# A nanobody against bacterial ribonuclease H

We start with a nanobody whose CDR3 lies along a strand of bacterial ribonuclease H, while CDR2 rests on a neighboring helix.

The target: MKQVDIFTDGSCLGNPGPGGWAAVLRYAGTQKELGGGFSGTTNNRMEILAVIEGLEALQEPCTVNLYTDSQYVRNAVEKKWLDSWQRNGWKTAARKPVKNKDLWLRLLPLLARHTVKFHWVRGHSGHPENELCDTIARGHASRGGLPPDTQAAG

The starting nanobody: QVQLVESGGGSVQAGGSLRLSCAASGSTFSNYVLGWYRQAPGKQRELVAAITPDGSTYYADFVKGRFTISRDNAKNTVYLQMNSLKPEDTAVYYCKAYVLSVGPPRLVPSYWGQGTQVTVSS

Folding the sequences together gives this model.
């Protein structure tokens, strides 16, 4: 399997508000940058979406080192929230609907398709590619004419 | 296609200043994310500073307030003001543009300049 490094970040100029996501993919000395933006979105949604879009850009099953500073994504993975939600019908411990279920459902088959190792990074430390992601994500968020994130309110 | 032309490099003694310029072609310059990168001999290319379309800036930790990135959309130019230069700042400095308004919605096309040498002697 190919080994790919993926660096991700999401940014939002309000929460909710205009937001952007970015992913930087590195393989065999080459680099590709992805990104996009939405109006009326949240920081957590852009963070999940950056991971989704980075993995979706892979054209075959890969071994992936995925770098994110998202505590929200970290908690969902490390605390086995994704596993628990699948078993309990997508409810929180308080038995309320899990937020961002639409994005989590997109992520799950990607995690099954690839061998993903998550690397949890602090913002602005040790990984200039994550800082590039933040800069691109904020760049998208500050553009006019963004499409709406119709699922952000639920 | 975007073309980037750097200028302003040269030799300077430690503590001195240089101002790098990068002139960009293209009618959508105001939508670019612009960055300065550097590569010292035997080292990997590293991000020095970046500036978004709305003027928000990022600086690498090693800059420590010594460098300032700015943009002039009327001139399609990005600048790097480099003050209090140190010998460890010696590198080839590259301009890079990320074009947010061109290509498929998810792809971010990017373009490099050819680089300008900065040499700081002790």
């Amino acid at each position: 399997m190919k080994q790919v490094d993926i660096f991700t970040d999401g940014s939002c100029l309000g929460n909710p508000g205009p937001g952007g996501w970015a992913a930087v993919l590195r393989y065999a000395g080459t680099q590709k940058e992805l990104g996009g933006g939405f109006s009326g979105t949240t920081n957590n949604r852009m963070e999940i979406l950056a991971v989704i879009e980075g993995l979706e850009a892979l054209q075959e099953p890969c071994t992936v080192n995925l770098y994110t500073d998202s505590q929200y994504v970290r908690n969902a993975v490390e605390k086995k929230w994704l596993d628990s939600w699948q078993r309990n019908g997508w409810k929180t411990a308080a038995r309320k609907p899990v937020k961002n279920k639409d994005l989590w459902l997109r992520l799950l088959p990607l995690l099954a398709r690839h061998t993903v190792k998550f690397h949890w990074v602090r913002g602005h430390s040790g990984h200039p590619e994550n800082e590039l992601c933040d800069t691109i994500a904020r760049g998208h968020a500050s553009r006019g004419g963004l499409p709406p994130d119709t699922q952000a309110a639920g | 296609q975007v073309q980037l032309v750097e200028s302003g490099g040269g030799s300077v003694q430690a503590g001195g200043s240089l101002r790098l310029s990068c002139a960009a072609s293209g009618s959508t310059f105001s939508n670019y994310v612009l960055g300065w990168y550097r590569q010292a001999p035997g080292k990997q290319r590293e991000l020095v500073a970046a500036i978004t379309p709305d003027g928000s800036t990022y600086y690498a930790d090693f800059v420590k307030g010594r460098f300032t990135i700015s943009r002039d959309n009327a001139k399609n130019t990005v600048y790097l003001q480099m003050n209090s230069l140190k010998p460890e700042d010696t590198a080839v400095y590259y301009c890079k543009a990320y074009v947010l308004s061109v290509g498929p919605p998810r792809l971010v096309p990017s373009y490099w300049g050819q680089g300008t040498q900065v040499t700081v002697s002790s």

Every structure and binding change here is computed, with nothing measured at the bench. Numbering runs sequentially along each chain, not by an antibody scheme. Mutations are always in the binder, and the baseline is the best design so far.

## The strand edge and the helix

First comes V108I. This CDR3 valine packs against target E33 and L34, hydrogen-bonding backbone to backbone with E33. Per the model, the mutation probably enhances recognition, and it becomes our baseline. Isoleucine keeps those contacts and reaches target G35 and I136, so its extra carbon likely fills space between strand and helix.

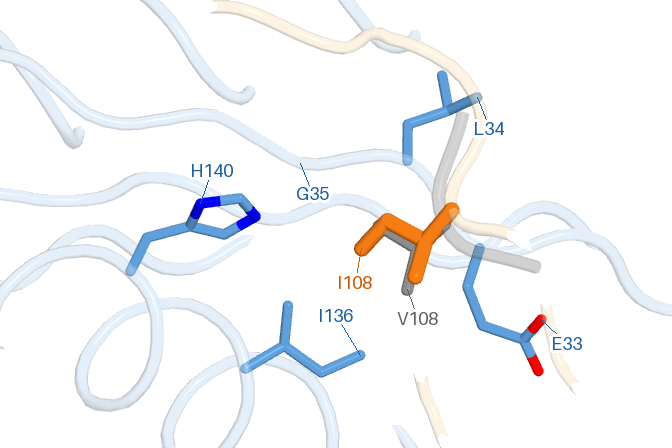
V108I beside target E33, L34, G35 and I136, with the old side chain gray, the new one orange and the target blue. Here and below, any dashes link polar atoms that lie close in one sampled model; the discussion ignores those that don't recur across predictions.

Next is D54L/L100I. In CDR2, D54 touches target S142; in CDR3, L100 lies against target G139 and H140. The pair has a roughly neutral influence on predicted binding, so the baseline stays. L54 still meets S142, while I100 trades G139 for packing and a hydrogen bond with target R143, perhaps an even exchange.

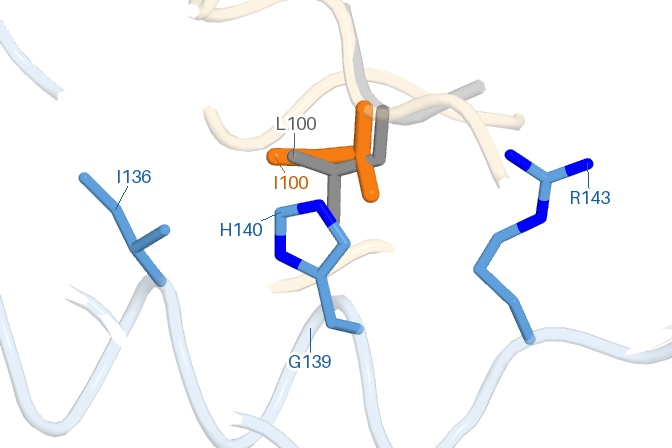
L100I near target G139, H140 and R143.

D54Y/G103S changes that same aspartate and a CDR3 glycine with no steady contact. Placed in the baseline, it shifts predicted binding sharply for the worse. No reliable pose emerges. Tyrosine may be too bulky, or serine may restrict the loop.

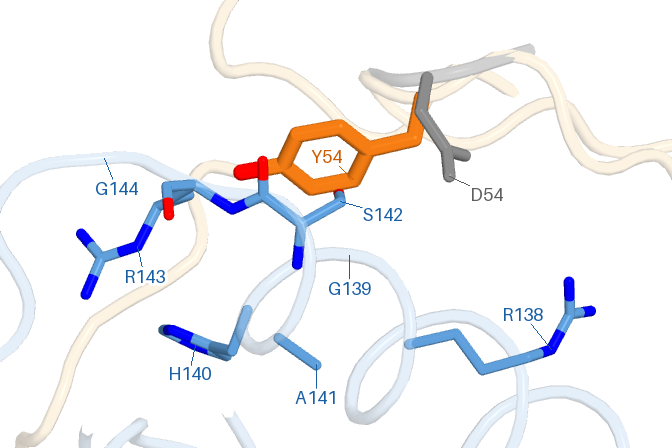
D54Y overlaid on the earlier pose, near target R138, S142 and R143.

Now V33N/R106K. V33, in CDR1, grazes target T135 and G139. Binder R106 forms a salt bridge with target E53 and a backbone hydrogen bond with G35. Per the model, recognition is probably severely impaired. The binder finds no convincing placement although lysine keeps the charge, and either mutation could be responsible.

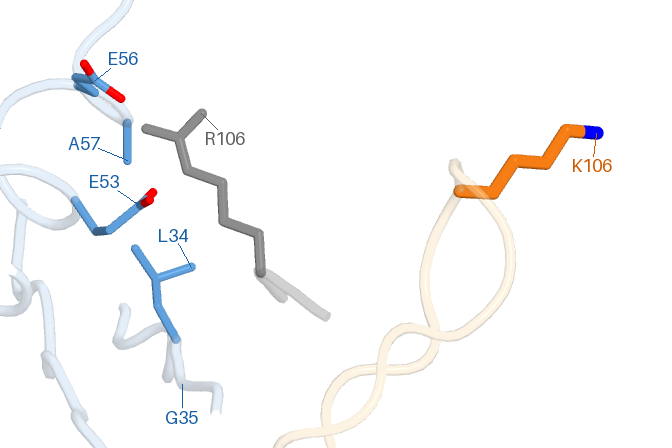
R106K overlaid on the earlier pose, near target G35, E53 and E56.

L107E replaces a leucine lying against target K32 and L34. Its computed influence on binding is about neutral, and we keep leucine. Glutamate touches the same residues without a salt bridge to K32, suggesting a tolerant position.

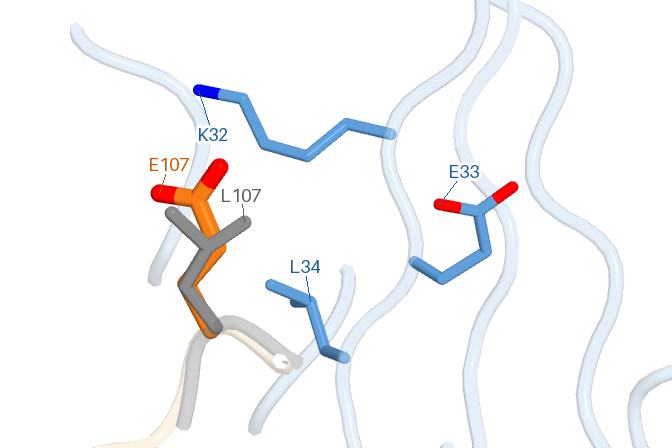
L107E beside target K32, E33 and L34.

Then Y98H/I108L. Y98, in CDR3, packs against target E33, L132 and I136, next to the patch I108 covers. Together the mutations shift predicted binding very unfavorably. The pose becomes uncertain; a smaller ring and different branching may both disturb this shared surface.

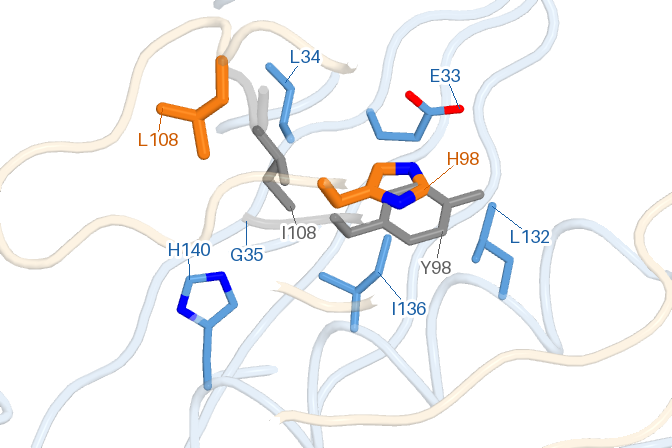
Y98H/I108L among target E33, L34, L132 and I136.

## The rim of the interface

S56T/G103R alters a CDR2 serine that brushes target R138, plus the glycine at 103. The model says recognition probably suffers greatly. It offers no dependable pose, and such sparse original contacts don't explain why.

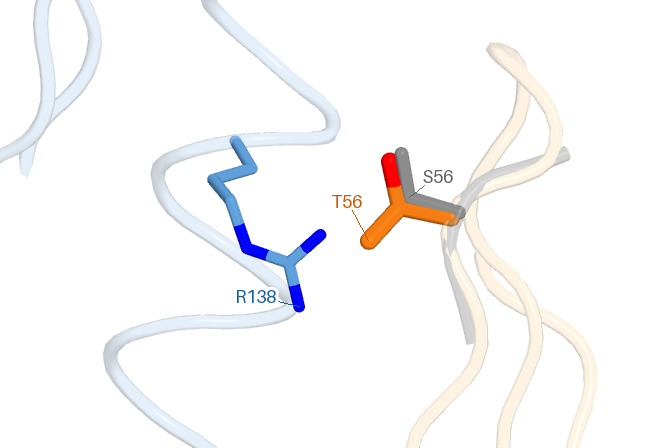
S56T overlaid on the earlier pose, near target R138.

V33N/P53G pairs the earlier valine mutation with a change to a CDR2 proline lightly touching target G139 and S142. This is predicted to disfavor binding strongly, again without a settled pose. Both designs containing V33N fare badly, which casts suspicion on a polar group there, though glycine could also loosen CDR2.

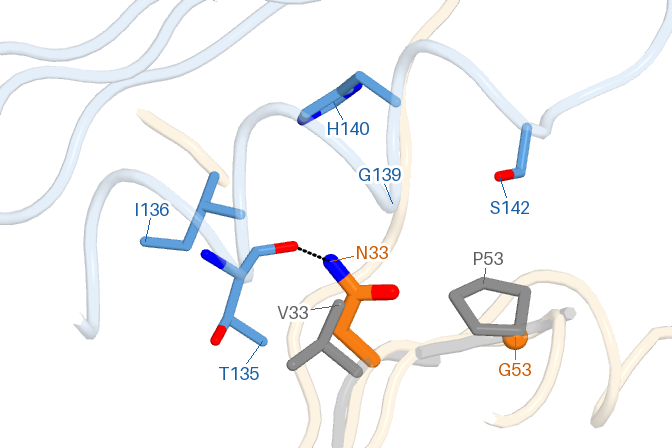
V33N/P53G facing target T135, G139 and S142.

S101Y enlarges a CDR3 serine at the fringe of target H140 and R143. In the baseline, it shifts predicted binding unfavorably. The ring only skims the same residues, apparently adding bulk without useful packing.

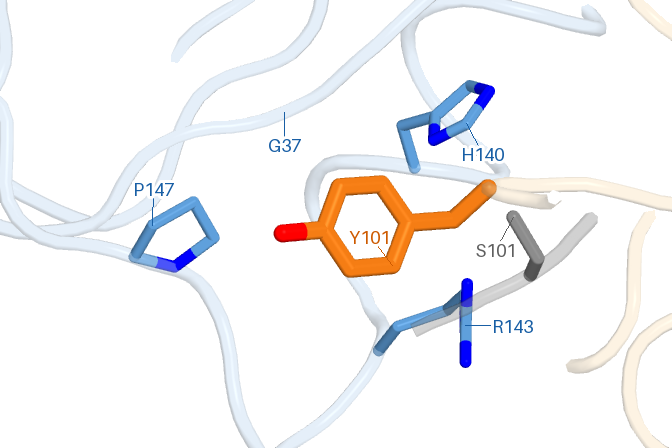
S101Y near target H140, R143 and P147.

Now Y58M/P105S. In CDR2, Y58 rests on target E131; in CDR3, P105 grazes target G35. Per the model, the pair probably improves recognition, and we carry both forward. Their own contacts persist, while binder framework L47 now packs against target P128 and L132, and binder D61 approaches the like-charged E131. The binder may be settling differently, but neither mutation can claim the credit alone.

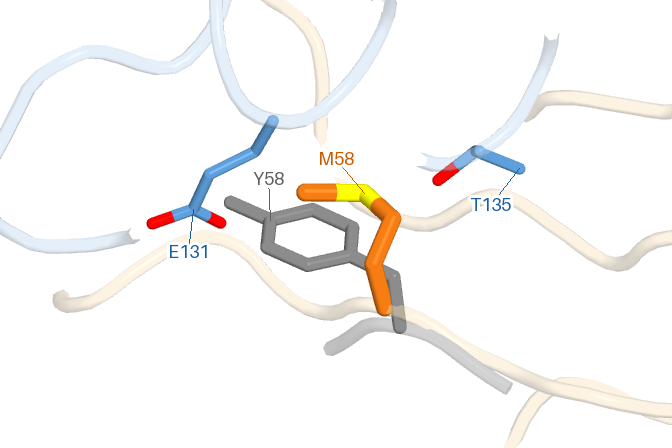
Y58M beside target E131 and T135.

## The core and its neighbors

I108Y replaces the isoleucine now touching target E33, L34, G35, I136 and H140. It is predicted to disfavor binding heavily. No credible pose remains, suggesting that a space suited to isoleucine cannot take an aromatic ring.

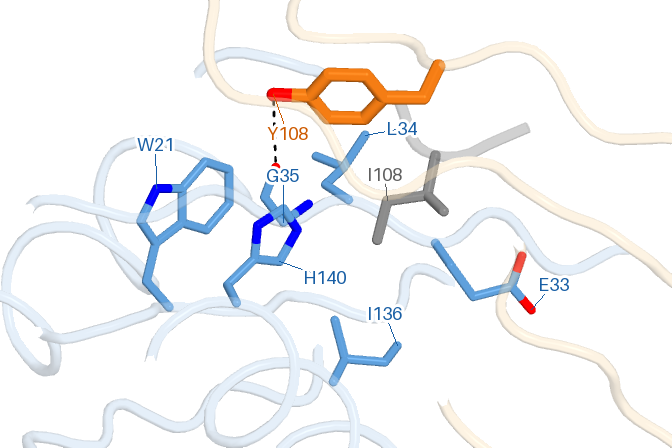
I108Y among target L34, G35, I136 and H140.

Y98T swaps the ring against target E33, L132 and I136 for a short side chain. This shifts computed binding far in the unfavorable direction. The model cannot place the binder confidently; threonine is probably too short to span strand and helix.

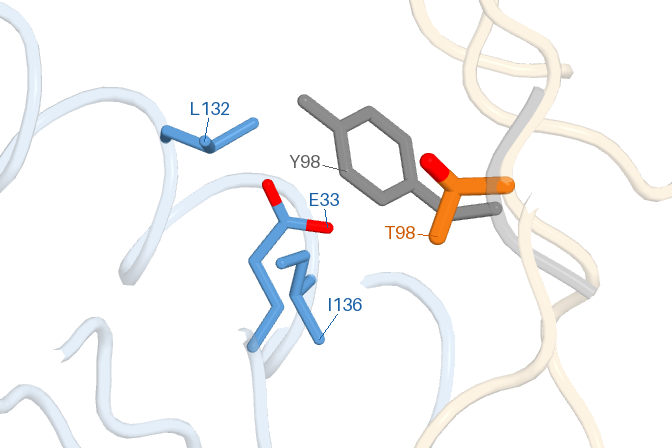
Y98T facing target E33, L132 and I136.

Next, D54E/S56A/R106F. D54 and S56 skim target S142 and R138. Binder R106 bridges to target E53 and E56, but also sits near the target's own R106. Per the model, recognition is probably much impaired. F106 keeps the backbone bond and packs on target W21 and E53, E54 meets S142, A56 loses touch, and binder T52 leaves target G139. A hydrophobic ring may suit this charged patch poorly, though the other mutations could contribute.

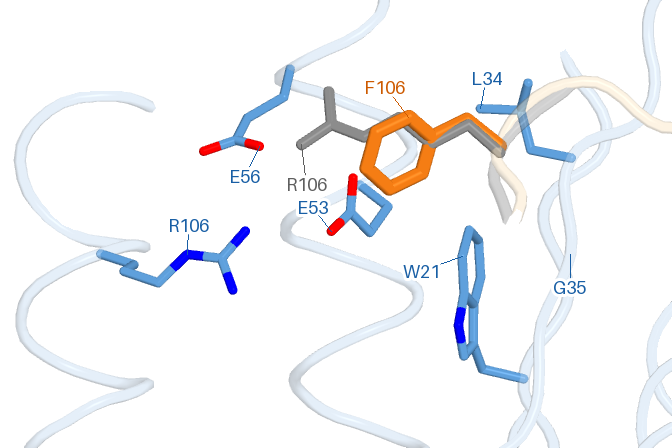
R106F near target W21, E53, E56 and R106.

M58R/Y98F/S105P changes the methionine on target E131, the core tyrosine, and the serine grazing target G35. The combination is expected to disfavor binding. R58 forms a salt bridge with target D134 but approaches the positive R138, and P105 packs on target G36. F98 loses target I136, and binder L47 loses L132. That thinner hydrophobic packing may outweigh new contacts elsewhere.

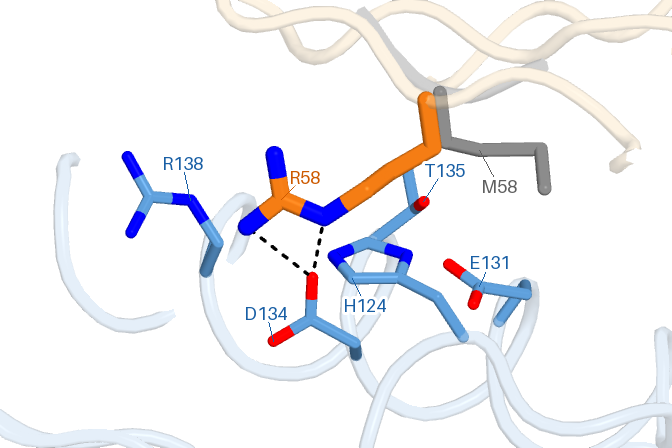
M58R near target E131, D134 and R138.

Y98N/S110D changes the core tyrosine again, along with a CDR3 serine that hydrogen-bonds to target E33. Predicted binding shifts steeply downward, with no trustworthy pose. Plausibly, asparagine cannot replace the ring's packing, and aspartate repels E33.

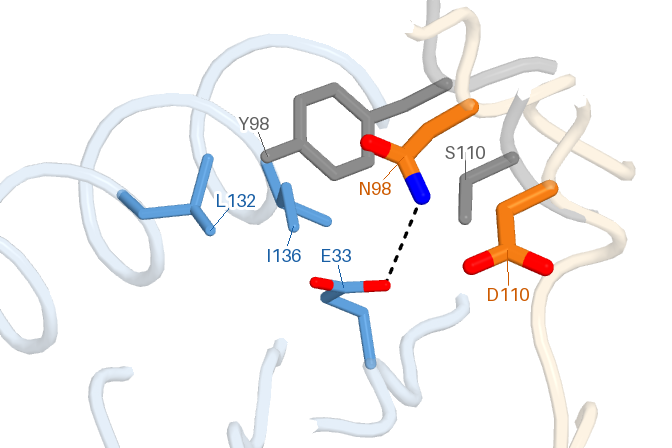
Y98N/S110D near target E33, L132 and I136.

## The tip and flanks of CDR3

V102T/R106S alters a valine brushing target R143 through L146, and the arginine bridging to target E53 and E56. Per the model, recognition probably improves, and both mutations join the baseline. S106 gives up the salt bridges but keeps the backbone bond to G35, while T102 also skims target P147. Binder P104 now hydrogen-bonds to target W21 and packs on P147, and binder N31 hydrogen-bonds to R143. A small residue at 106 may let the loop settle closer while removing repulsion from target R106, though threonine may contribute.

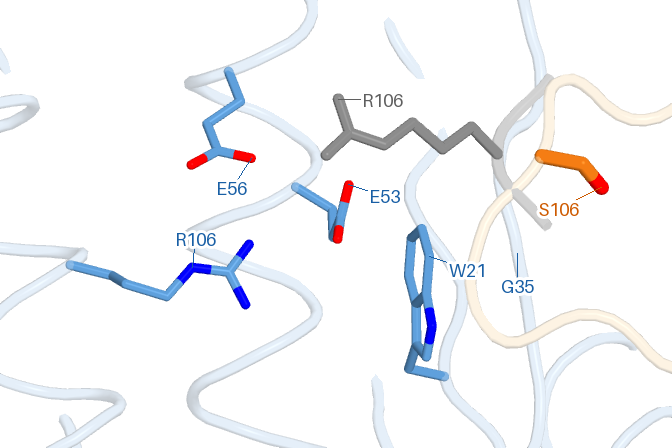
R106S near target W21, G35, E53 and E56.

Then Y32L/G103R/S110T. Y32, in CDR1, has no steady contact, G103 now pairs its backbone with target G37, and S110 lightly touches target E33. The trio is predicted to favor binding and becomes the baseline. Their contacts are unchanged, and binder D54 lets go of target S142, so contacts don't explain the gain. G103R fared badly earlier, suggesting that its companions or the loop's setting matter.

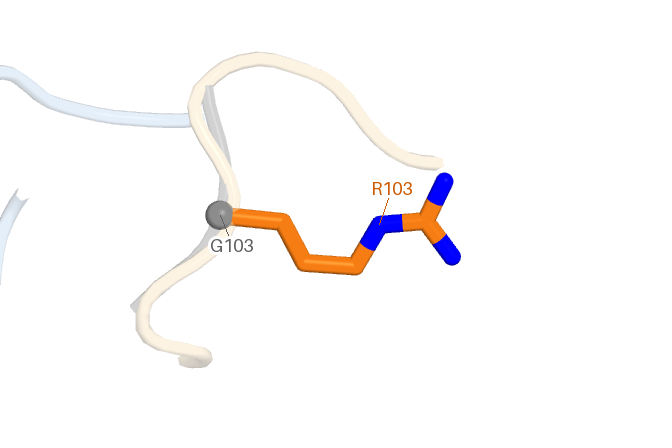
G103R, with no target residue close enough to be drawn.

## What the target asks for

That last design is the best overall, with a confidently modelled interface and far better predicted binding than the start. It carries Y32L/Y58M/V102T/G103R/P105S/R106S/V108I/S110T.

Its sequence: QVQLVESGGGSVQAGGSLRLSCAASGSTFSNLVLGWYRQAPGKQRELVAAITPDGSTMYADFVKGRFTISRDNAKNTVYLQMNSLKPEDTAVYYCKAYVLSTRPSSLIPTYWGQGTQVTVSS

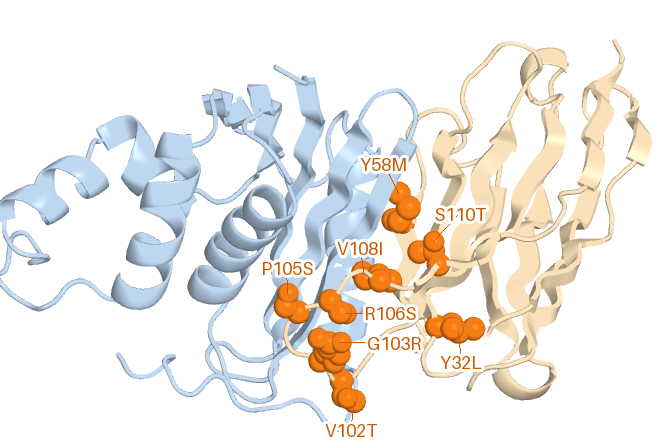
The final complex, with the target pale blue, the binder pale orange and the changed side chains as orange spheres.

The predictions favor a CDR3 whose backbone pairs with the target strand, binder 103, 106 and 108 meeting target G37, G35 and E33. They favor tyrosine at 98 and isoleucine at 108, covering the hydrophobic surface of target L34, L132 and I136. Around this core, binder K96 bridges to target E33, while binder L47, M58 and L100 line the helix.

Toward the loop tip, the favored design has small polar residues at 102, 105 and 106, with S105 hydrogen-bonding to target E53 and P104 resting on target F38 and P147. Salt bridges from 106 appear dispensable, and 107 tolerates leucine or glutamate.

The predictions argue against shrinking 98 or putting tyrosine at 101 or 108. Less certainly, since these come only in combinations, they discourage asparagine at 33, phenylalanine at 106 and an acid at 110.